# Mutating a nanobody against a Pedobacter VRR-NUC domain-containing protein

The surface this nanobody covers is a short strand, with its flanking loops and nearby helices, on a VRR-NUC domain-containing protein from Pedobacter. Valines and aromatic side chains lie there among lysine, arginine and glutamate residues.

Target sequence: MPLEQPLTFTSEAAMQAAVFQYFWNNHPVTRRRIFHVPNGGSRNKIEAVQLRAQGVVKGITDLICLGDKGFFAIELKVNGGVVSTEQKEIHSLWRSLGHKVYVCWSYEETVEVINKEFNLC

Starting nanobody: QVQLVESGGGLVQAGGSLRLSCAVSGRFFDTLAMGWFRQAPGKEREFVAGITSTGRTTYVADSAKGRFTISRDNAKNSVYLQMDSLKPEDTALYYCAAGYDIAPGLYSRPKEYDYWGQGTQVTVSS

Modelled complex:
């Protein structure tokens, strides 16, 4: 039945972890088909340069998904979050190439999108 | 490449009801946030209602709260505005609009929307 209260997150990382763990634990068919691509975060100048040289790209969506209907991507935001210029440019590029990109502003919205794309109830 | 076509406008008596539809062509309708705006002659375009891509959350302008309901049917690539208890001040050209990446607090801002329809006229007589 419906949740008593929606889950509220103040951190994108916490919401991302909750979504990932929910699908890993409750929908085994989604395992290895939903994953996160790290996109930097090092404050070490040398490491940051090395990561970029190895193919880390700023603005990549938080989750990459291989659904039953094909690839789709999900950018997660908590209340007060902003879709950055770099993120918008990546989203626009991927959409122009024919890929589906969602921006989701809550845990529940994200779960709904993934359920739909994987044809889950 | 997204096109929006509004329909369902017309002349209605005050206190009556009207349902506007917006047919959305193009790919990936279910990734688009949607909004309804209106513009009366000589006035700026005004936010009426908005809905998230999944339909989970709606936003309604104070002038329309309790009277207007926005909904969507992602299987039919359509967005609806149910307008009840219509008043003469609701007379306007109603636009459907679509955007990617609209943050919850920004649905009322026309510049957040990437695509616009040509509008459907609603006229409410007293």

Residues are numbered sequentially along each chain, without an antibody numbering scheme, and CDR1 to CDR3 are the nanobody's binding loops. Every structure here is computed, and every effect rests on a model's assessment of the predicted interface rather than on a measurement. Each round makes a mutation in the best design so far, called the reference.

## Round 1: R56N

With R56N in CDR2, the binder is expected to bind less tightly. Its arginine lies against an acidic cluster on the target, E108, E109 and E112, and forms a salt bridge with E112. The asparagine variant cannot be placed reliably, but a shorter, neutral side chain presumably gives up that charge pairing. The starting design remains the reference.

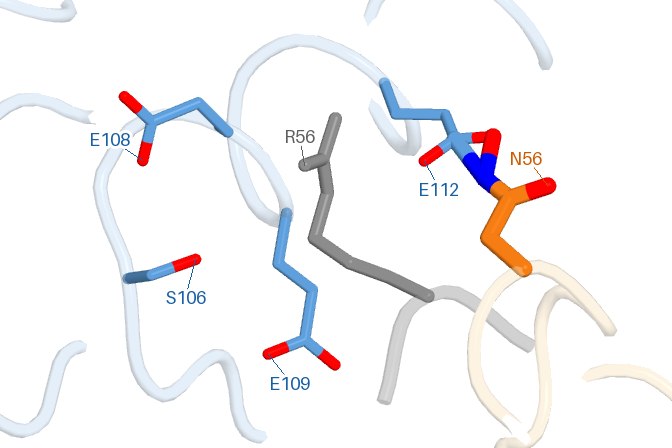
R56N beside target S106, E108, E109 and E112, with the old side chain in gray, the new one in orange and target residues in blue. Only one of the repeated predictions is pictured each time, with dashes for its possible hydrogen bonds; the text counts only contacts that most of the models share.

## Round 2: T31Y

Following T31Y in CDR1, the nanobody is predicted to bind far more weakly. The threonine rests on target K100 and Y102, where a loop runs into the strand. No dependable binding mode emerges with tyrosine, whose ring may be too bulky for this spot. T31 stays.

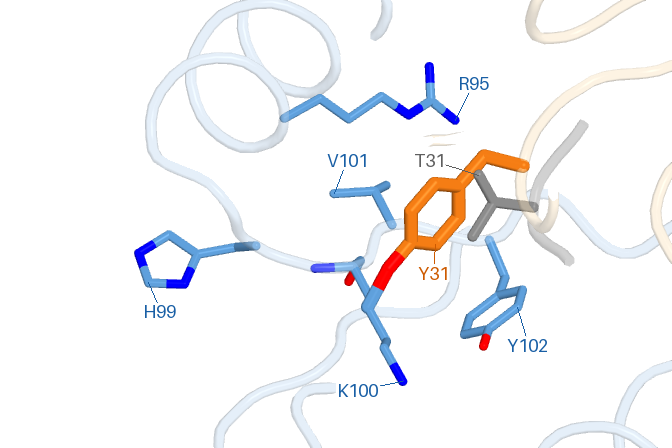
T31Y with target R95, H99, K100, V101 and Y102.

## Round 3: I102T

When it comes to I102T in CDR3, predicted binding gets better. The isoleucine uses its backbone to hydrogen bond with target W105, whereas the smaller, more polar threonine only grazes that residue. These contacts do not explain the gain. The I102T variant becomes the reference.

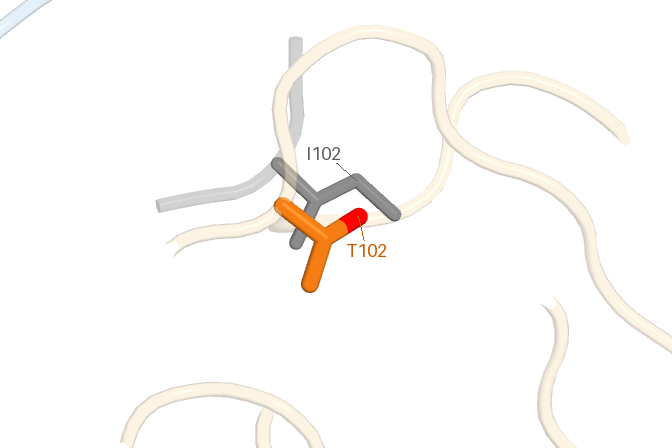
I102T, with no target residue near enough to be drawn.

## Round 4: T31V

Set against the reference, the T31V variant ranks far lower for predicted binding. Where threonine sits against target K100 and Y102, valine yields no trustworthy model of the complex. Valine has nearly the same shape, with a methyl replacing the hydroxyl, so bulk alone cannot account for this position's sensitivity. The hydroxyl probably matters, and T31 is kept.

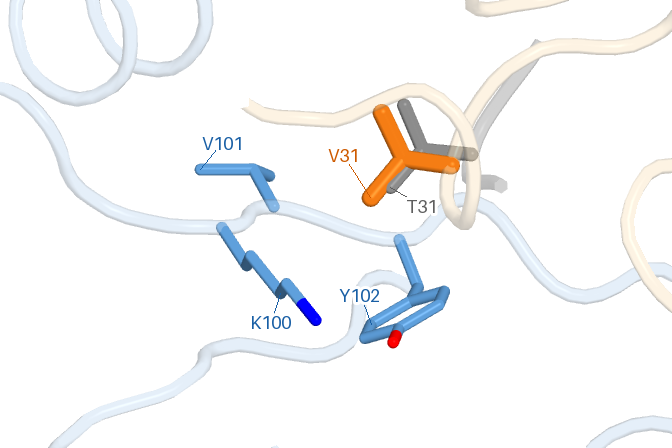
T31V with target K100, V101 and Y102.

## Round 5: D101Y

For D101Y in CDR3, the prediction is a large improvement. In the reference, the aspartate touches target V83 and V103. Tyrosine keeps those contacts, extends to K88 and H91 on a target helix, and hydrogen bonds to H91 and R95.

An aromatic ring is plausibly a better neighbor for valines than a carboxylate, which is costly to remove from water, and tyrosine still offers a polar group. D101Y joins I102T in the reference.

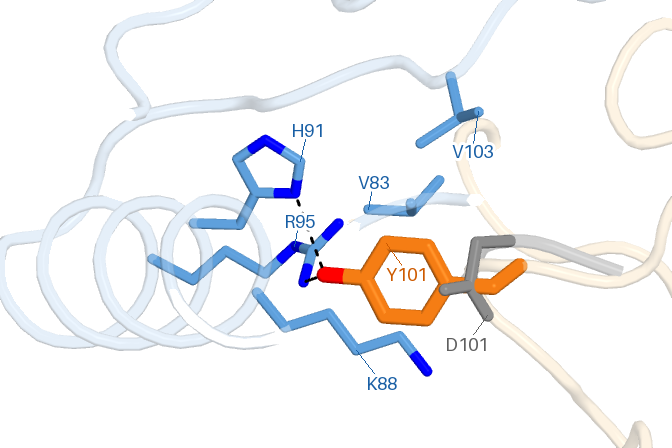
D101Y among target V83, K88, H91, R95 and V103.

## Round 6: P104N

The modelled effect of P104N in CDR3 is to reduce binding. Both proline and asparagine lie against target W105, although binder F28 loses its contact with target R95 in the variant. Proline restricts the backbone and presents a nonpolar ring to the tryptophan, and either property may be what asparagine lacks. P104 is retained.

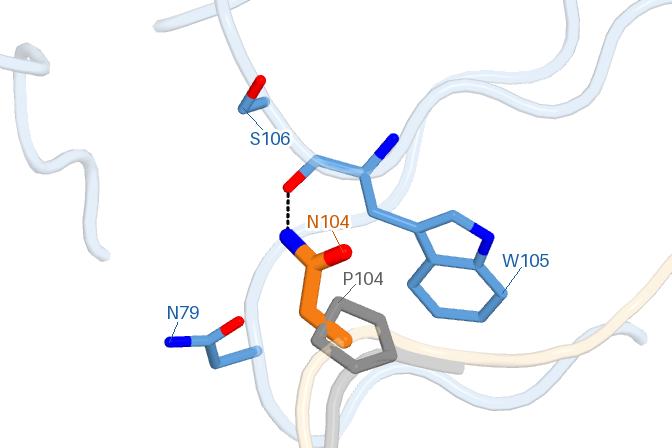
P104N with target N79, W105 and S106.

## Round 7: Y100W

With Y100W in CDR3, the binder is expected to bind about as tightly as before. Either aromatic side chain leans on target R95, so the larger ring appears to add nothing useful. Binder F28 loses touch with target H99, at no evident net cost. The reference keeps Y100.

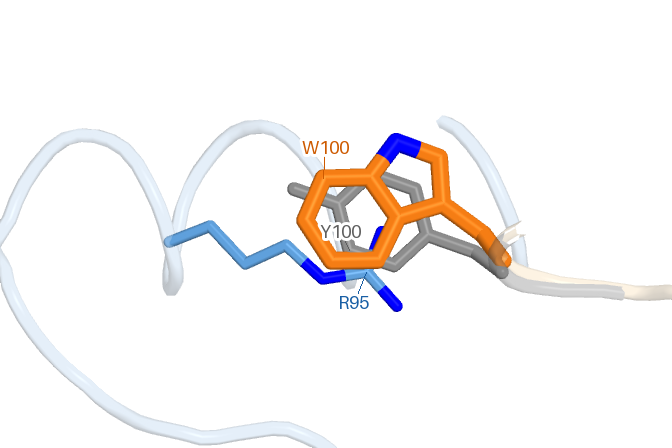
Y100W next to target R95.

## Round 8: Y101K

Following Y101K, computed binding is much weaker. Lysine still reaches target V83, K88 and V103, but it loses the tyrosine's packing against H91 and its hydrogen bonds to H91 and R95. It also brings a positive charge close to target K88, which probably adds repulsion. Elsewhere, binder R56 parts from target E108. Y101 stays.

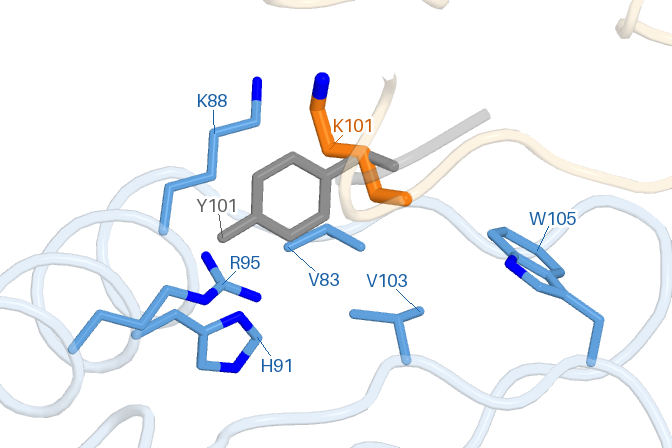
Y101K among target V83, K88, H91, R95, V103 and W105.

## Round 9: T31F

In the case of T31F, predicted binding gets far worse. The variant has no reliable placement to compare with the threonine's fit against target K100 and Y102. Phenylalanine is both large and nonpolar, so the result is consistent with a need for a small polar residue. The mutation is dropped.

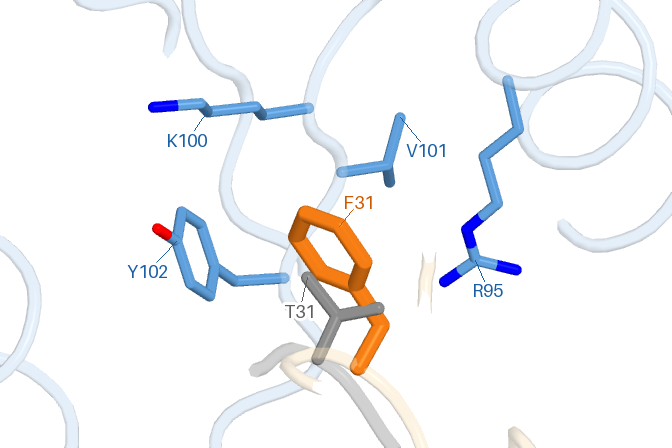
T31F with target R95, K100, V101 and Y102.

## Round 10: D30F

Compared with the reference, the D30F variant ranks lower for predicted binding. This CDR1 aspartate forms salt bridges with target K100 and K116, though it also lies near the like charge of E117. Phenylalanine trades these for packing against target Y102, and binder T31 loses contact with K100. The new ring contact apparently does not repay the lost charge pairs, and D30 remains.

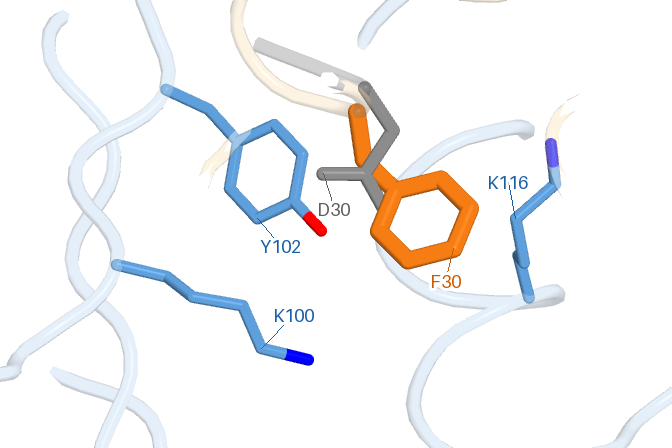
D30F with target K100, Y102 and K116.

## Round 11: T31L

For T31L, the prediction is a large setback. Leucine touches target K100 and Y102, as threonine does, and adds V101. Meanwhile, binder D30 is no longer close to target E117, and binder R56 loses target E108.

These shifts do not readily explain so large a drop. Tyrosine, valine, phenylalanine and leucine all lack threonine's combination of small size and a hydroxyl, which suggests that the combination matters. T31 is kept.

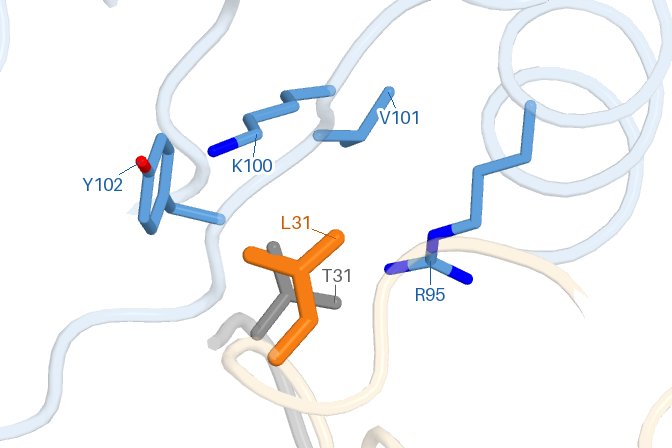
T31L with target R95, K100, V101 and Y102.

## Round 12: Y101E

What Y101E does to modelled binding is reduce it sharply. Glutamate gives up the tyrosine's contacts with target V83, K88, H91, R95 and V103, and lies instead against W105, near the negative charge of E109.

The surrounding interface shifts too. Binder D30 and T54 gain contacts with target K116 and E109, respectively, and binder T102 forms a backbone-to-backbone hydrogen bond with target V83. Binder F28 loses target R95, and binder A103 loses target W105. The gains seem unable to replace the tyrosine's fit, so Y101 stays.

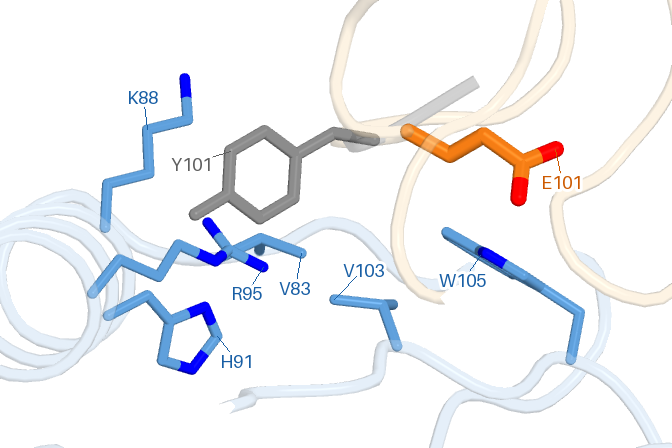
Y101E with target V83, K88, H91, R95, V103 and W105.

## Round 13: F28I

With F28I in CDR1, the binder is expected to hold the target less tightly. Phenylalanine spreads across target R95 and the loop residues G98, H99 and K100, while isoleucine only brushes R95 and H99. Both are hydrophobic, so the reach and flat face of the ring are the likely advantage. F28 is retained.

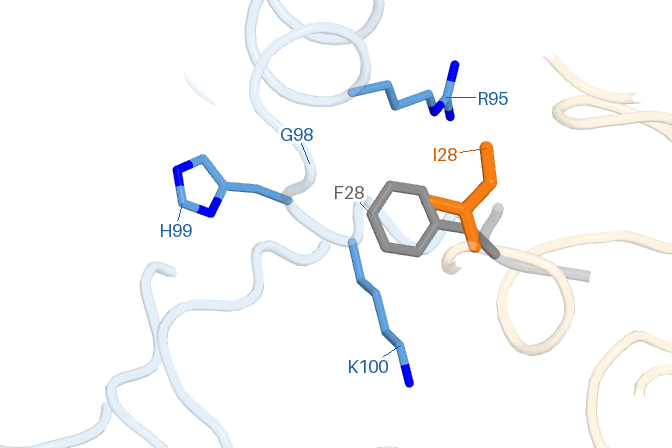
F28I with target R95, G98, H99 and K100.

## Round 14: R27S

Following R27S in CDR1, the nanobody is predicted to bind about as strongly as before. Arginine rests against target G98, whereas serine makes no lasting contact, and binder F28 also slips away from target R95. The arginine's contact therefore seems to contribute little. With no gain, the reference keeps R27.

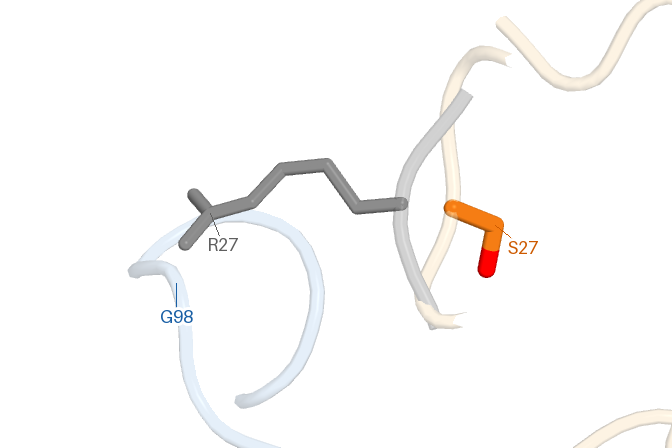
R27S near target G98.

## Round 15: T102L

As for T102L, predicted binding stays roughly where it was. Threonine scarcely meets target W105, while leucine restores the backbone hydrogen bond seen with isoleucine. Since leucine matches threonine and isoleucine ranks below it, neither that bond nor side-chain polarity explains the preferences here. T102 is carried forward.

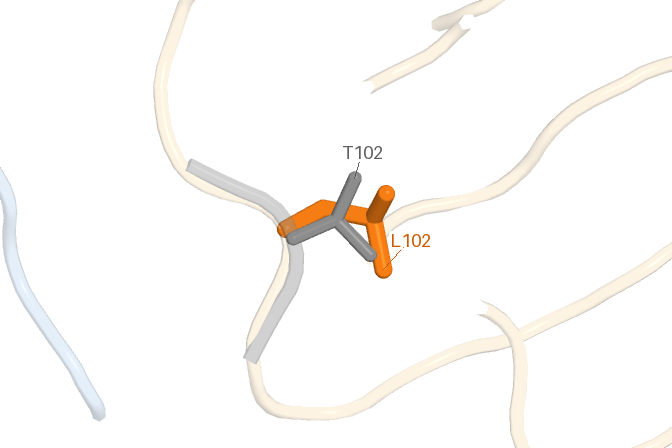
T102L, with no target residue close enough to appear.

## Round 16: P104S

Benchmarked against the reference, the P104S variant ranks far lower for computed binding. Serine makes only glancing contact with target W105, against which proline sits, and binder R27 no longer packs against target G98. Asparagine maintains the W105 contact and costs less, which suggests that covering this tryptophan matters alongside proline's rigidity. P104 stays.

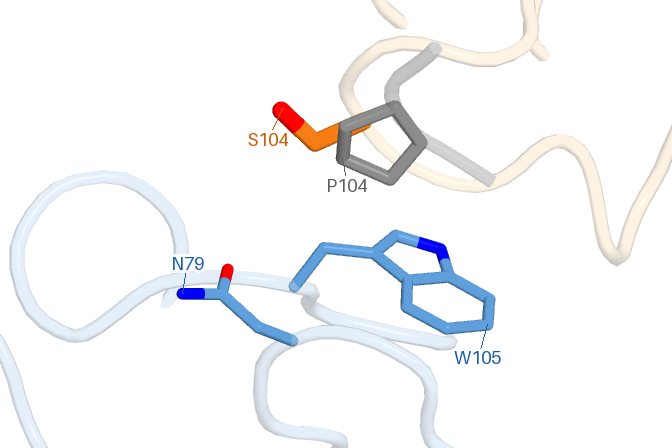
P104S with target N79 and W105.

## Round 17: D30N

For D30N, the predicted result is a setback. Asparagine is close to aspartate in size but has no charge. It loses the salt bridges to target K100 and K116 and only skims K100 and Y102. Together with D30F, this implies that attraction to the lysines outweighs any repulsion from target E117. D30 is kept.

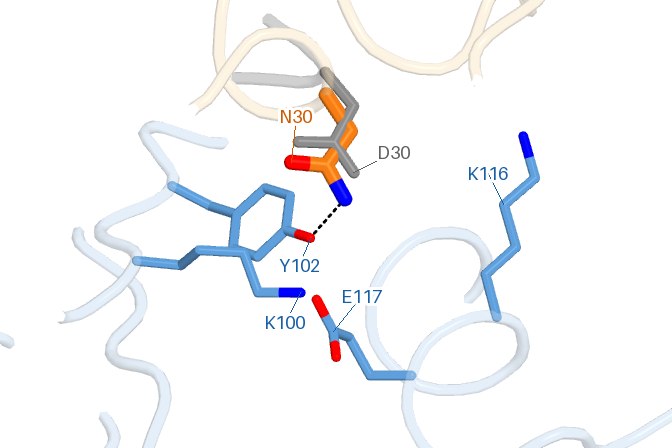
D30N with target K100, Y102, K116 and E117.

## Round 18: S53L

Relative to the reference, S53L in CDR2 is predicted to improve binding. Serine has only a marginal contact with target E109, whereas leucine settles against Y102 on the target strand. Binder D30 also gains a hydrogen bond to that tyrosine. Nonpolar packing on the ring is a plausible source of the gain, perhaps helped by the new bond. S53L enters the reference.

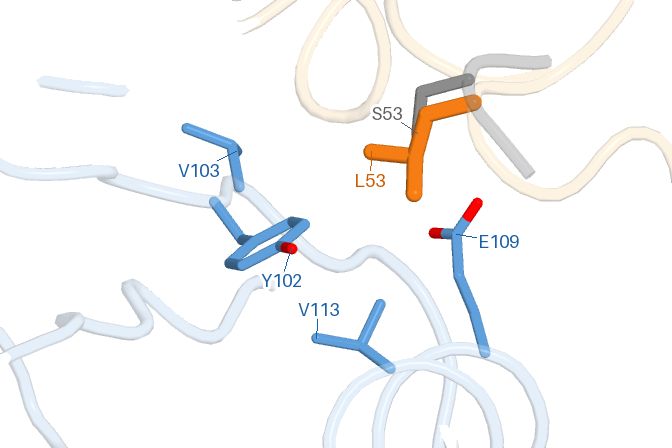
S53L with target Y102, V103, E109 and V113.

## The final design

The best design overall carries S53L, D101Y and I102T. It ranks far above the starting nanobody for predicted binding, and its interface is modelled with confidence.

Final sequence: QVQLVESGGGLVQAGGSLRLSCAVSGRFFDTLAMGWFRQAPGKEREFVAGITLTGRTTYVADSAKGRFTISRDNAKNSVYLQMDSLKPEDTALYYCAAGYYTAPGLYSRPKEYDYWGQGTQVTVSS

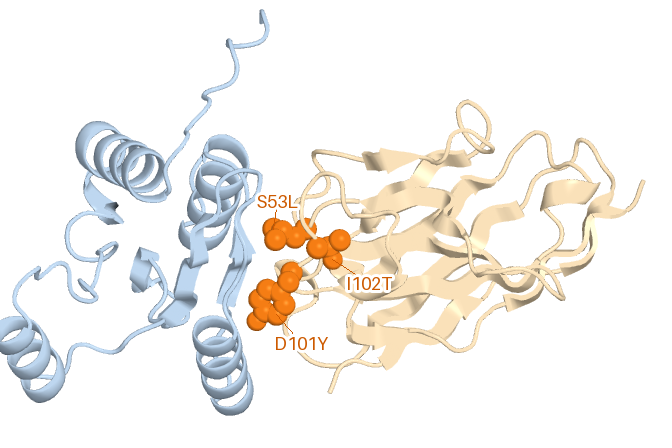
The whole final complex, with the target in pale blue, the binder in pale orange and the side chains that differ from the start as orange spheres.

## What this target wants from a binder

In CDR3, the predictions favor tyrosine at position 101, where it lies against target V83, K88 and V103 and hydrogen bonds to H91 and R95. Aspartate, glutamate and lysine all fare much worse there. Proline is preferred at binder position 104, covering target W105 together with binder A103.

In CDR1, they favor an aromatic ring at position 28 over the target loop from G98 to K100, a negative charge at 30 for target K100 and K116, and threonine at 31 against the strand. In CDR2, they favor leucine over serine at 53, against target Y102, and arginine over asparagine at 56, paired with target E112.

Some binder positions appear more forgiving: 27 accepts serine, 100 accepts tryptophan, and 102 does about as well with leucine as with threonine. The changes to avoid, according to the predictions, are a charge at 101, a larger or purely nonpolar residue at 31, a small polar residue at 104, loss of the ring at 28, and removal of the charge at 30 or 56.